A nanobody against Helicobacter pylori beta-lactamase

A lysine on one of the target's helices is the landmark of this site, held between two acidic side chains of the starting nanobody. The target is a beta-lactamase from Helicobacter pylori, and the binder's CDR3 lies across the largely nonpolar surface beside that lysine. All the structures and binding effects here are computed, and none has been measured.

Target sequence: MAEPTPEELVLLGIKSYEKQDFSKAKGYFEKACDLNNGGGCSNLGVLYQNGEGVEKNLIKAAYLYSRACELKGSDGCGALGVLYYNGDGVKQDSKKAVALFEKACKLGYKKACEMLKELR

Starting binder: QVQLVESGGGVVQPGRSLRLSCAASGFTFSSADMGWYRQAPGKQRELVAYISETGSKTIYADSVKGRFTISRDNSKNTMYLQMNSLKPEDTAVYYCARQVGTFGPPVYWGQGTQVTVSS

Folding the sequences together gives this model.
């Protein structure tokens, strides 16, 4: 049997998350993130952000979103931008938040582009 | 200034219905993904339902699927959560949230409205 691709692992994680099986979701997202899938890292970040299946840890969420952003995961860049905007797990920094939304927008995340318009 | 104001919470018996509203101001509501979250006593906050900016995509936690319906009226800058067949385990503070993306961190939170389901 072939091993799931990182993309398949993310889908399994999302299905587990929707069933509120956060332990399974965490396992799938960890495997995907370990395979350098930006979506895996960003979804693992969501679990730490919310304390779902893990103790809430905004510092770790920011780290995982930063890793997703480095992996060209535009949603990870946007999520990290939000954390800087609110000072959640990082020192609040509006200039850095805007830069992260700009990066997300350039990577094709139109929702970040719309967020930039709201901030102006 | 951004405001998200929830209303419609209360104390109801099991099997009854409630409709929550979230009035939004201070941002472009029609461009924003929105969500309802809840936090039960002693538990962590969890996503209940997500709705995209146009309402074309919705996602529900498995525990509420078939019983709860998220909707929005962009002309009134208001999001709704219709909660049917309420159970004691639905007891929680319910929060309206403005999101960037389906599961991304909410950028703005409401203050919450209490829903208590007890006999």
């Amino acid at each position: 049997m072939a091993e799931p691709t990182p993309e398949e692992l993310v889908l399994l994680g999302i299905k587990s998350y929707e069933k509120q099986d956060f332990s399974k979701a965490k396992g799938y997202f960890e495997k995907a993130c370990d395979l350098n899938n930006g979506g895996g890292c960003s979804n693992l970040g969501v679990l730490y952000q919310n304390g779902e299946g893990v103790e809430k840890n905004l510092i770790k969420a920011a780290y995982l979103y930063s890793r997703a952003c480095e992996l060209k995961g535009s949603d990870g860049c946007g999520a990290l931008g939000v954390l800087y905007y609110n000072g959640d797990g990082v020192k609040q920094d509006s200039k850095k938040a805007v830069a992260l939304f700009e990066k997300a927008c350039k990577l094709g995340y139109k929702k970040a582009c719309e967020m930039l318009k709201e901030l102006r | 200034q951004v405001q998200l104001v929830e209303s419609g919470g209360g104390v109801v018996q099991p099997g009854r219905s409630l409709r929550l509203s979230c009035a939004a101001s201070g941002f472009t509501f029609s461009s924003a993904d929105m969500g309802w979250y809840r936090q039960a006593p002693g538990k962590q906050r969890e996503l209940v339902a997500y709705i995209s900016e146009t309402g074309s995509k919705t996602i529900y936690a498995d525990s509420v699927k078939g019983r709860f319906t998220i909707s929005r009226d962009n002309s009134k800058n208001t999001m709704y959560l219709q909660m049917n067949s309420l159970k004691p385990e639905d007891t929680a503070v319910y929060y309206c949230a403005r999101q960037v993306g389906t599961f991304g961190p909410p950028v703005y939170w409401g203050q919450g409205t209490q829903v208590t389901v007890s006999s």

Numbering runs sequentially along each chain, without an antibody scheme. Each design is made from the running best, initially the starting binder, and compared with it.

1. V100D changes a CDR3 valine that touches target Y109, K111 and M115 and has a backbone hydrogen bond to Y109. If it is applied, predicted binding falls sharply. The binder can no longer be placed reliably, probably because a carboxylate is costly to bury among these side chains, even near a lysine.

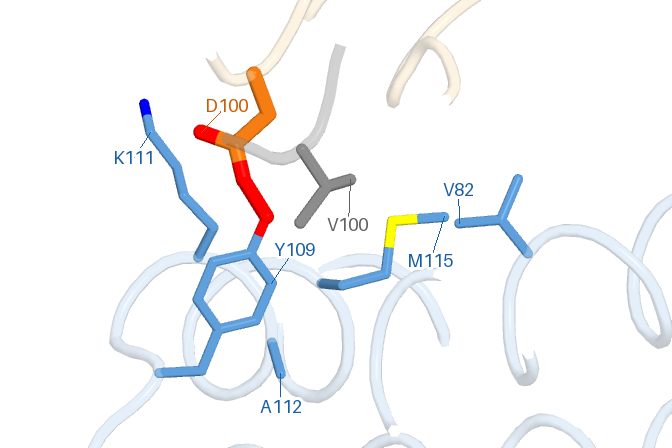
V100D near target Y109, K111 and M115, with the old side chain gray, the new one orange and target residues blue. Dashes in these pictures mark polar contacts in a single prediction; the text counts only contacts that most of the models share.

2. V107W enlarges a CDR3 valine that rests on target V82, Y85 and M115, with a backbone hydrogen bond to N86. According to the prediction, this variant binds worse than the running best. Tryptophan reaches target L119 but gives up the N86 bond, and binder V100 loses its Y109 bond and K111 contact. The bulky ring seems to displace the loop.

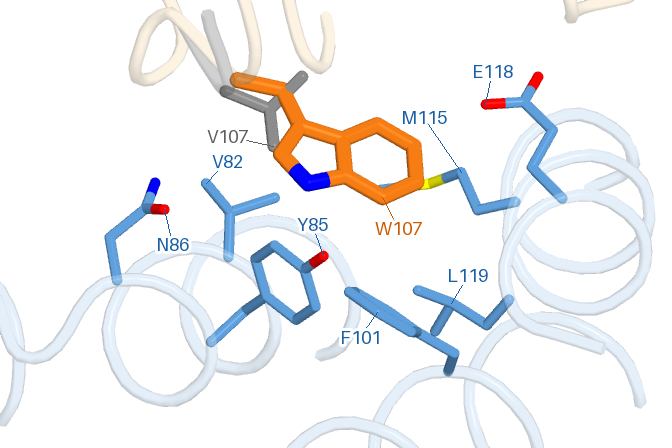
V107W with target V82, Y85, N86, M115 and L119.

3. E53S removes a CDR2 salt bridge to target K111, while G101L replaces a CDR3 glycine whose backbone bonds to target Y109. The variant loses much of its predicted affinity. No dependable complex emerges, and either the missing charge or the added bulk could be responsible.

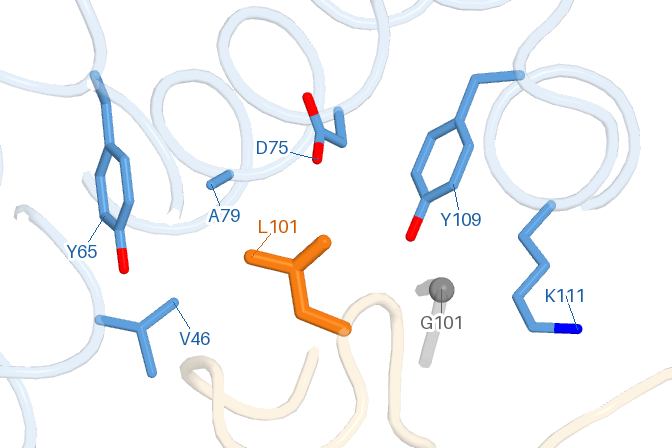
G101L with target D75, A79, Y109 and K111.

4. V107I adds one carbon to the valine lying against target V82, Y85 and M115. This change tends to improve modelled binding, and it becomes the running best. Isoleucine keeps those contacts and the N86 bond while reaching target F101, and binder R98 now touches target M115. It appears to fill spare nonpolar space without disturbing the backbone.

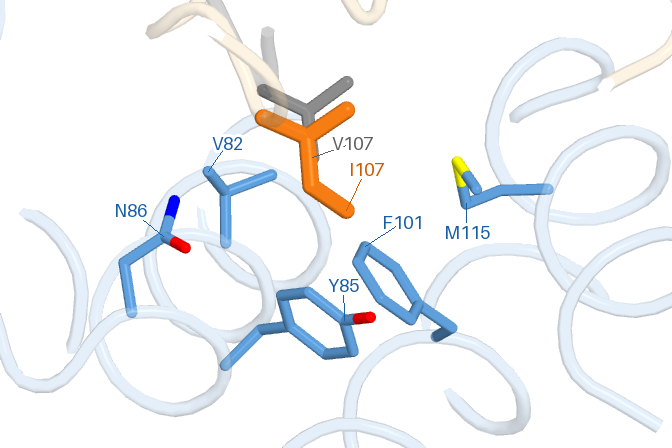
V107I with target V82, Y85, N86, F101 and M115.

5. P105M and Y108H both alter CDR3, where the proline sits against target Q49, A79, V82 and L83, and the tyrosine against Y85 and M115. With both tried, binding drops steeply, per the model. The binder's position becomes uncertain. Losing proline's rigidity or tyrosine's broader ring could each explain it.

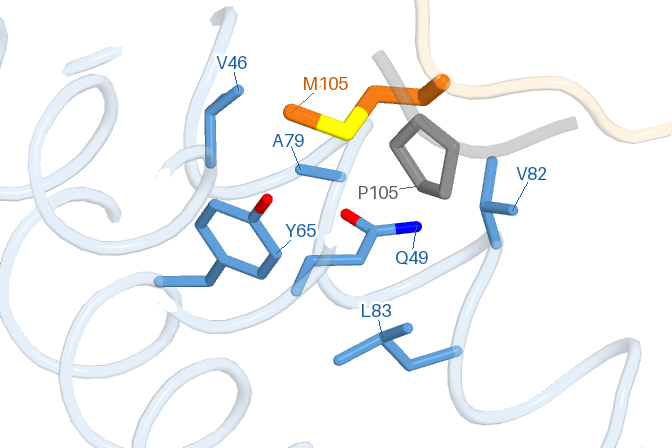
P105M with target Q49, A79, V82 and L83.

6. T54D puts an acid in place of a CDR2 threonine with no persistent target contact. If it is applied, binding is expected to stay about flat, and the change is not kept. The aspartate finds no partner either, which presumably explains the indifference.

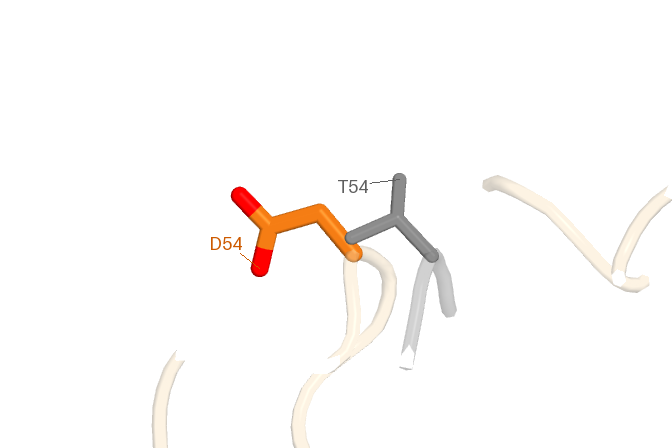
T54D, with no target residue near enough to draw.

7. G55N in CDR2 and Q99L in CDR3 change two residues that do not steadily touch the target. According to the prediction, this variant binds far better than the running best, and both changes carry forward. Neither new side chain engages the target. Elsewhere, binder S31 and R45 gain backbone hydrogen bonds to target K111 and K56, respectively, and binder L47 meets target N50. Binder D33 loses its salt bridge to K111, while binder D62 and R98 leave target Q20 and M115. Altered loop shape may reseat the binder, but neither change can be credited alone.

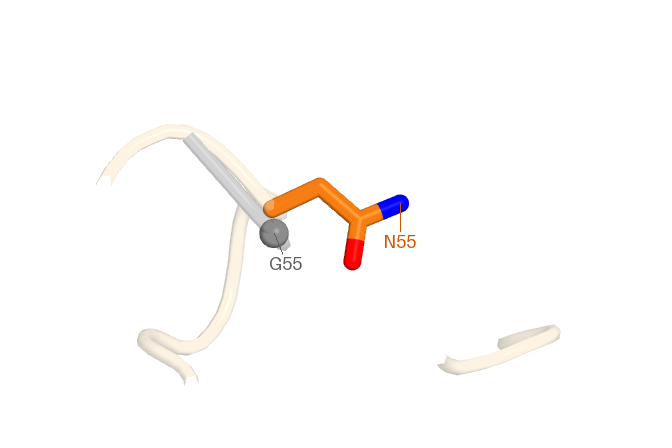
G55N, with the old binder laid onto the new pose and no target residue near enough to draw.

8. G101L now comes alone, at a glycine that only grazes target Y109 and K111. The variant suffers a large loss of computed affinity. Leucine contacts target D75, G78, A79 and Y109, binder D33 and V100 regain target K111, and binder G104 bonds to target Q49, but binder S31 loses its bond to K111. The extra contacts do not explain the result; perhaps the loop needs glycine's small size or backbone freedom.

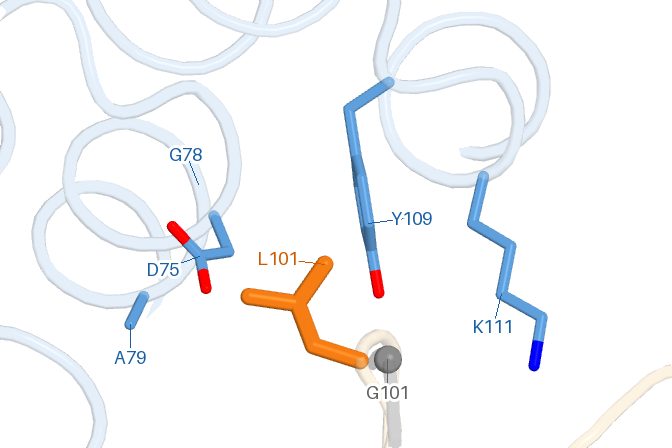
G101L with target D75, G78, A79 and Y109.

9. Consider A32S in CDR1 together with T54D in CDR2, both at positions without lasting target contact. The pair tends to improve predicted binding and becomes the running best. Neither new residue engages the target, so contacts offer no explanation. T54D alone was neutral, which hints at the serine or the combination, though that comparison used an earlier binder.

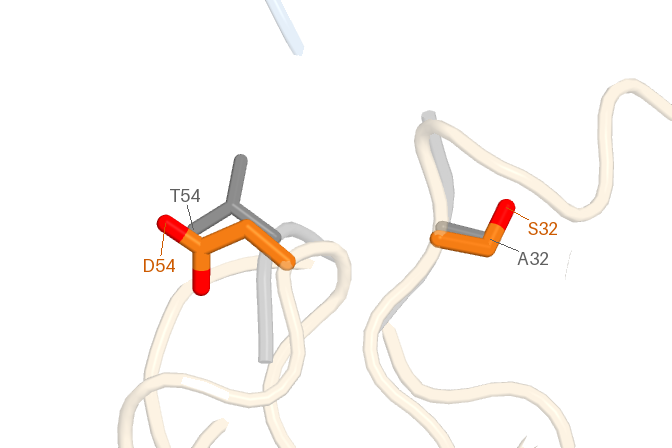
A32S and T54D, with no target residue near enough to draw.

10. R98H and P105Q replace the CDR3 arginine paired with target E118 and the proline against target Q49, A79 and V82. With both tried, binding drops a long way, per the model. There is no trustworthy bound arrangement. A shorter, mostly neutral histidine is unlikely to sustain the salt bridge, and glutamine may loosen the loop, but their effects cannot be separated.

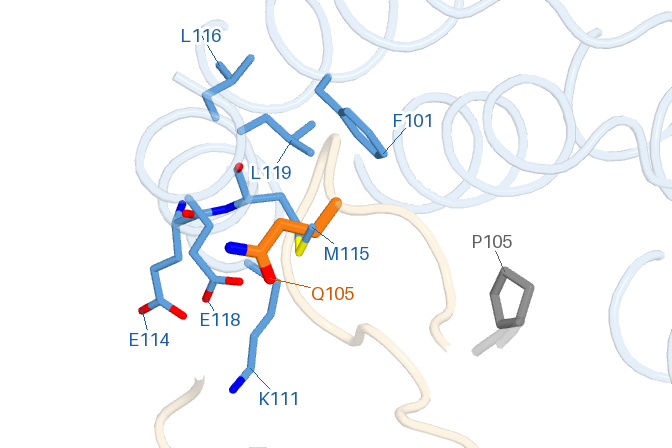
P105Q, with the variant laid onto the earlier design's pose and target K111, M115 and E118 drawn.

11. Y108G strips away the CDR3 ring that leans on target Y85. If it is applied, predicted binding goes down sharply. Glycine makes no steady contact, binder I107 loses its bond to target N86, and binder F103 leaves target E18. The tyrosine probably helps position the surrounding loop as well as touching the target.

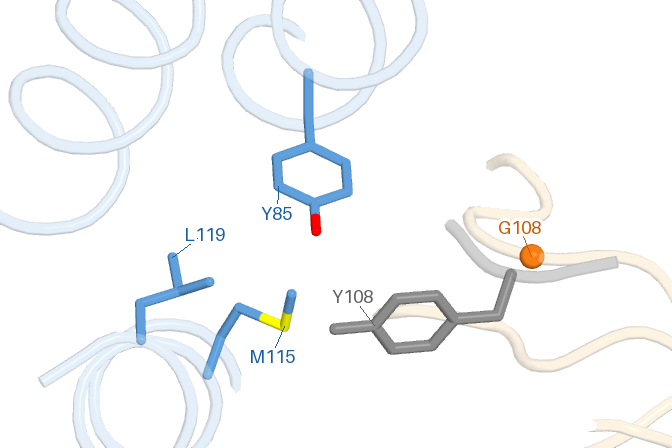
Y108G with target Y85, M115 and L119.

12. Y108W gives that same neighbour of target Y85 a larger ring. According to the prediction, this variant binds far worse than the running best. Tryptophan keeps Y85 and adds target M115 and L119, yet binder F103 again leaves target E18. The position may require tyrosine's particular shape, although the contacts hardly explain so large a loss.

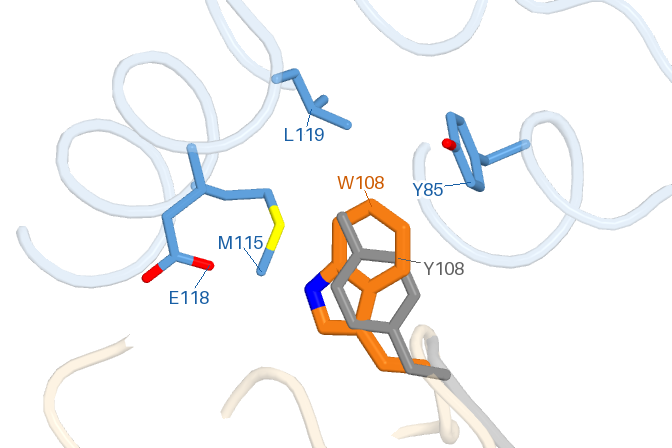
Y108W with target Y85, M115 and L119.

13. S31W replaces the CDR1 serine that has a backbone hydrogen bond to target K111. The variant loses a great deal of predicted affinity, and its placement is unresolved. A backbone bond could survive substitution in principle, so the likelier problem is a lack of room for the indole.

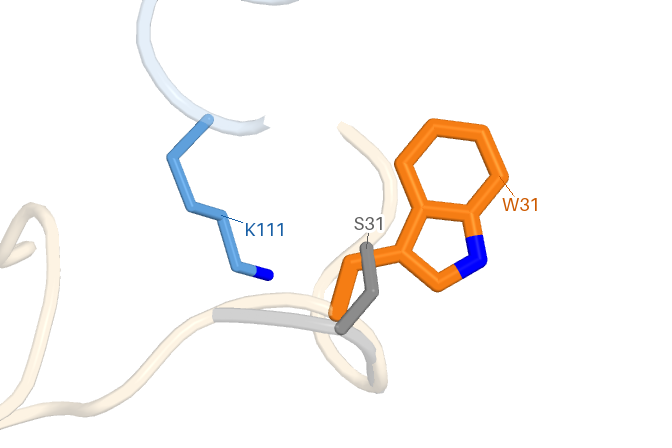
S31W near target K111, with the variant laid onto the earlier design's pose.

14. Consider P106Y with I107L, at two CDR3 residues that make backbone hydrogen bonds to target N86, the isoleucine also fitting against V82, Y85, F101 and M115. The pair tends to worsen modelled binding greatly, leaving no reliable complex. Removing the proline may free the backbone, and leucine's different branching may fit poorly, but neither is tested alone.

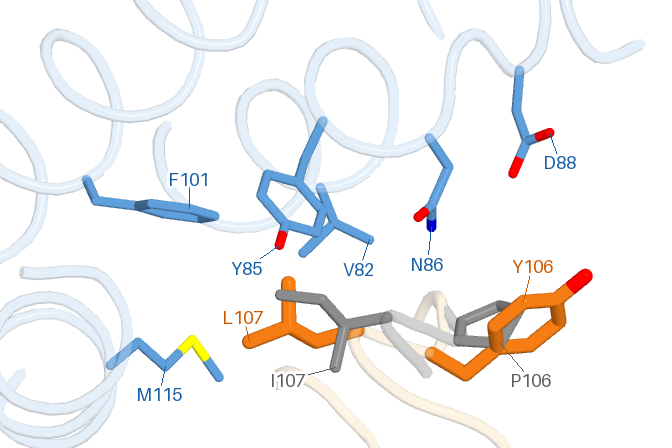
P106Y and I107L with target V82, Y85, N86, F101 and M115.

15. V100F enlarges a CDR3 valine that by now touches only target V82. With this tried, binding holds about steady, per the model, and valine stays. Phenylalanine contacts target G78, V82, F101, Y109, K111, A112 and M115. Binder I59 gains target F22, while binder F103 loses target E18. The pocket seems to accept a larger nonpolar group, with the added burial perhaps offset by adjustments elsewhere.

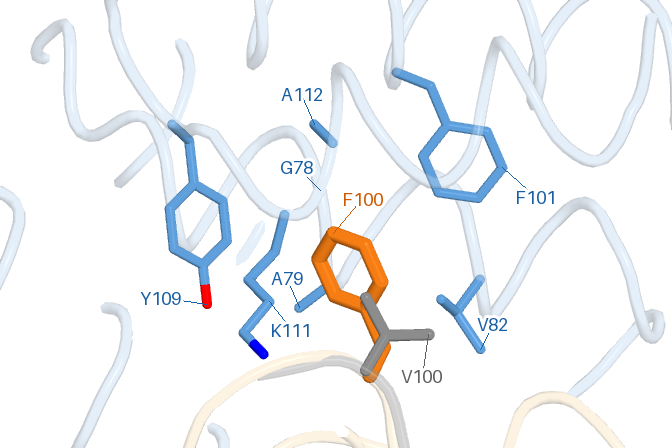
V100F with target G78, V82, F101, Y109 and K111.

16. G101N and Y108D change the CDR3 glycine that brushes target Y109 and K111 and the tyrosine beside target Y85. If both are applied, binding is expected to fall steeply. No clear binding mode remains. Both positions have already resisted single changes, so crowding at the glycine and loss of the ring are each plausible causes.

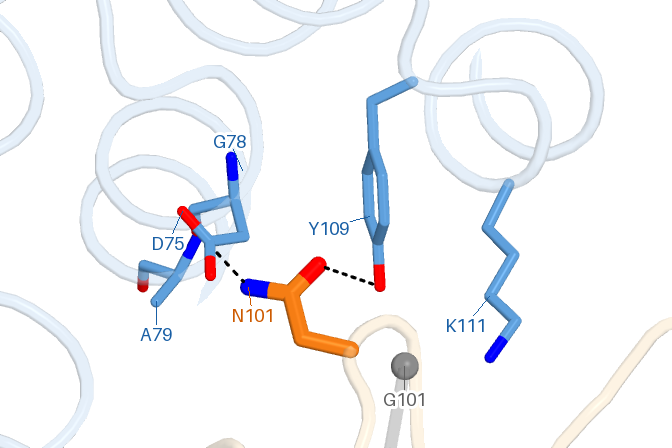
G101N with target D75, G78, A79, Y109 and K111.

17. K57H replaces a CDR2 lysine that lies along target E18 and forms a salt bridge with it. According to the prediction, this variant binds worse than the running best. Histidine still touches E18 but loses the bridge, and binder F103 loses its E18 contact too. Positive charge and reach are probably what lysine contributes.

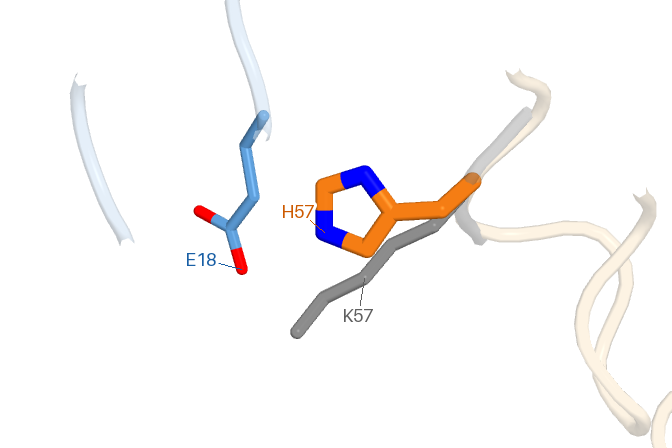
K57H with target E18.

18. R98G removes the CDR3 side chain that forms the salt bridge to target E118. The variant loses much of its computed affinity and cannot be positioned with confidence. This single change shows that the arginine matters to the prediction, probably through its charge pair, though glycine may also slacken the base of the loop.

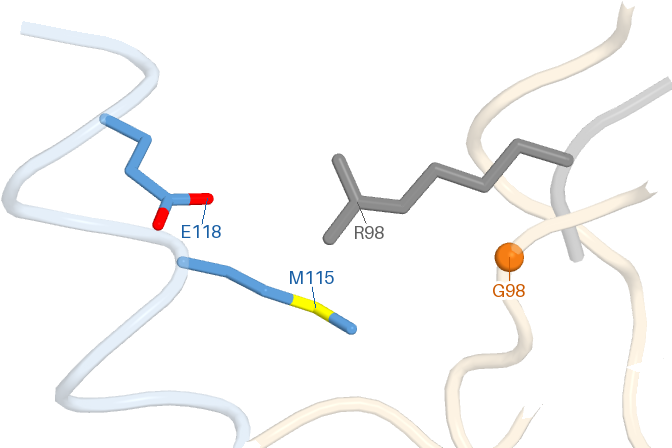
R98G with target M115 and E118.

19. I59E puts an acid in place of the CDR2 isoleucine nestled against target Y17 and Q20. With this tried, binding drops heavily, per the model. No settled complex results. The change likely sacrifices a nonpolar contact while bringing negative charge near target E18 and E52.

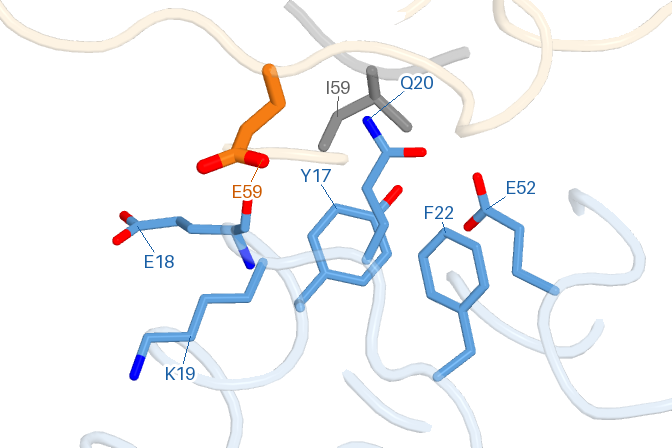
I59E with target Y17, E18, Q20 and E52.

The best of the series is design 9, which carries A32S, T54D, G55N, Q99L and V107I. It is predicted to bind far better than the starting binder, and its interface is modelled with confidence.

Final binder: QVQLVESGGGVVQPGRSLRLSCAASGFTFSSSDMGWYRQAPGKQRELVAYISEDNSKTIYADSVKGRFTISRDNSKNTMYLQMNSLKPEDTAVYYCARLVGTFGPPIYWGQGTQVTVSS

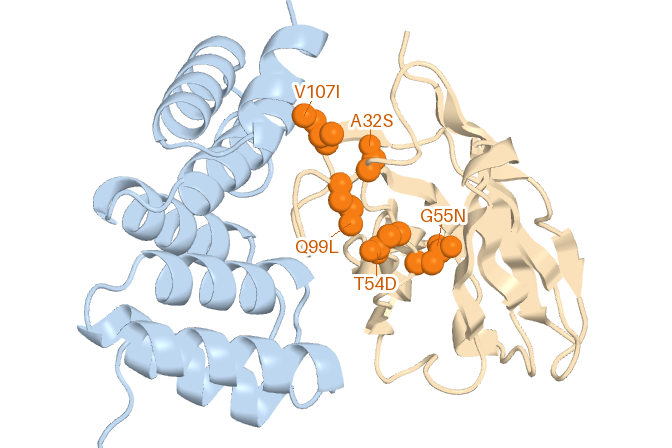
The whole final complex, with the target pale blue, the binder pale orange and the side chains that differ from the start as orange spheres.

The predictions favor a closely fitted CDR3 on the helical surface around target V82, Y85, F101 and M115. At binder position 107, isoleucine does better than valine and tryptophan worse. Position 108 prefers tyrosine to either glycine or tryptophan, position 101 prefers glycine, and position 100 accepts valine or phenylalanine but not aspartate. Binder P105 and P106 look worth keeping, along with the backbone bonds to target N86, although each proline is changed only alongside another residue.

Around that core, the predictions favor long, positive side chains at binder R98 and K57, facing target E118 and E18, with a nonpolar I59 and a small S31. Binder E53 pairs with target K111, though its contribution is never isolated. They also favor G55N with Q99L, and A32S with T54D, as pairs that seem to act indirectly. They argue against acids at nonpolar contacts, against removing the binder's basic salt-bridge partners, and against adding bulk merely to touch more of the target.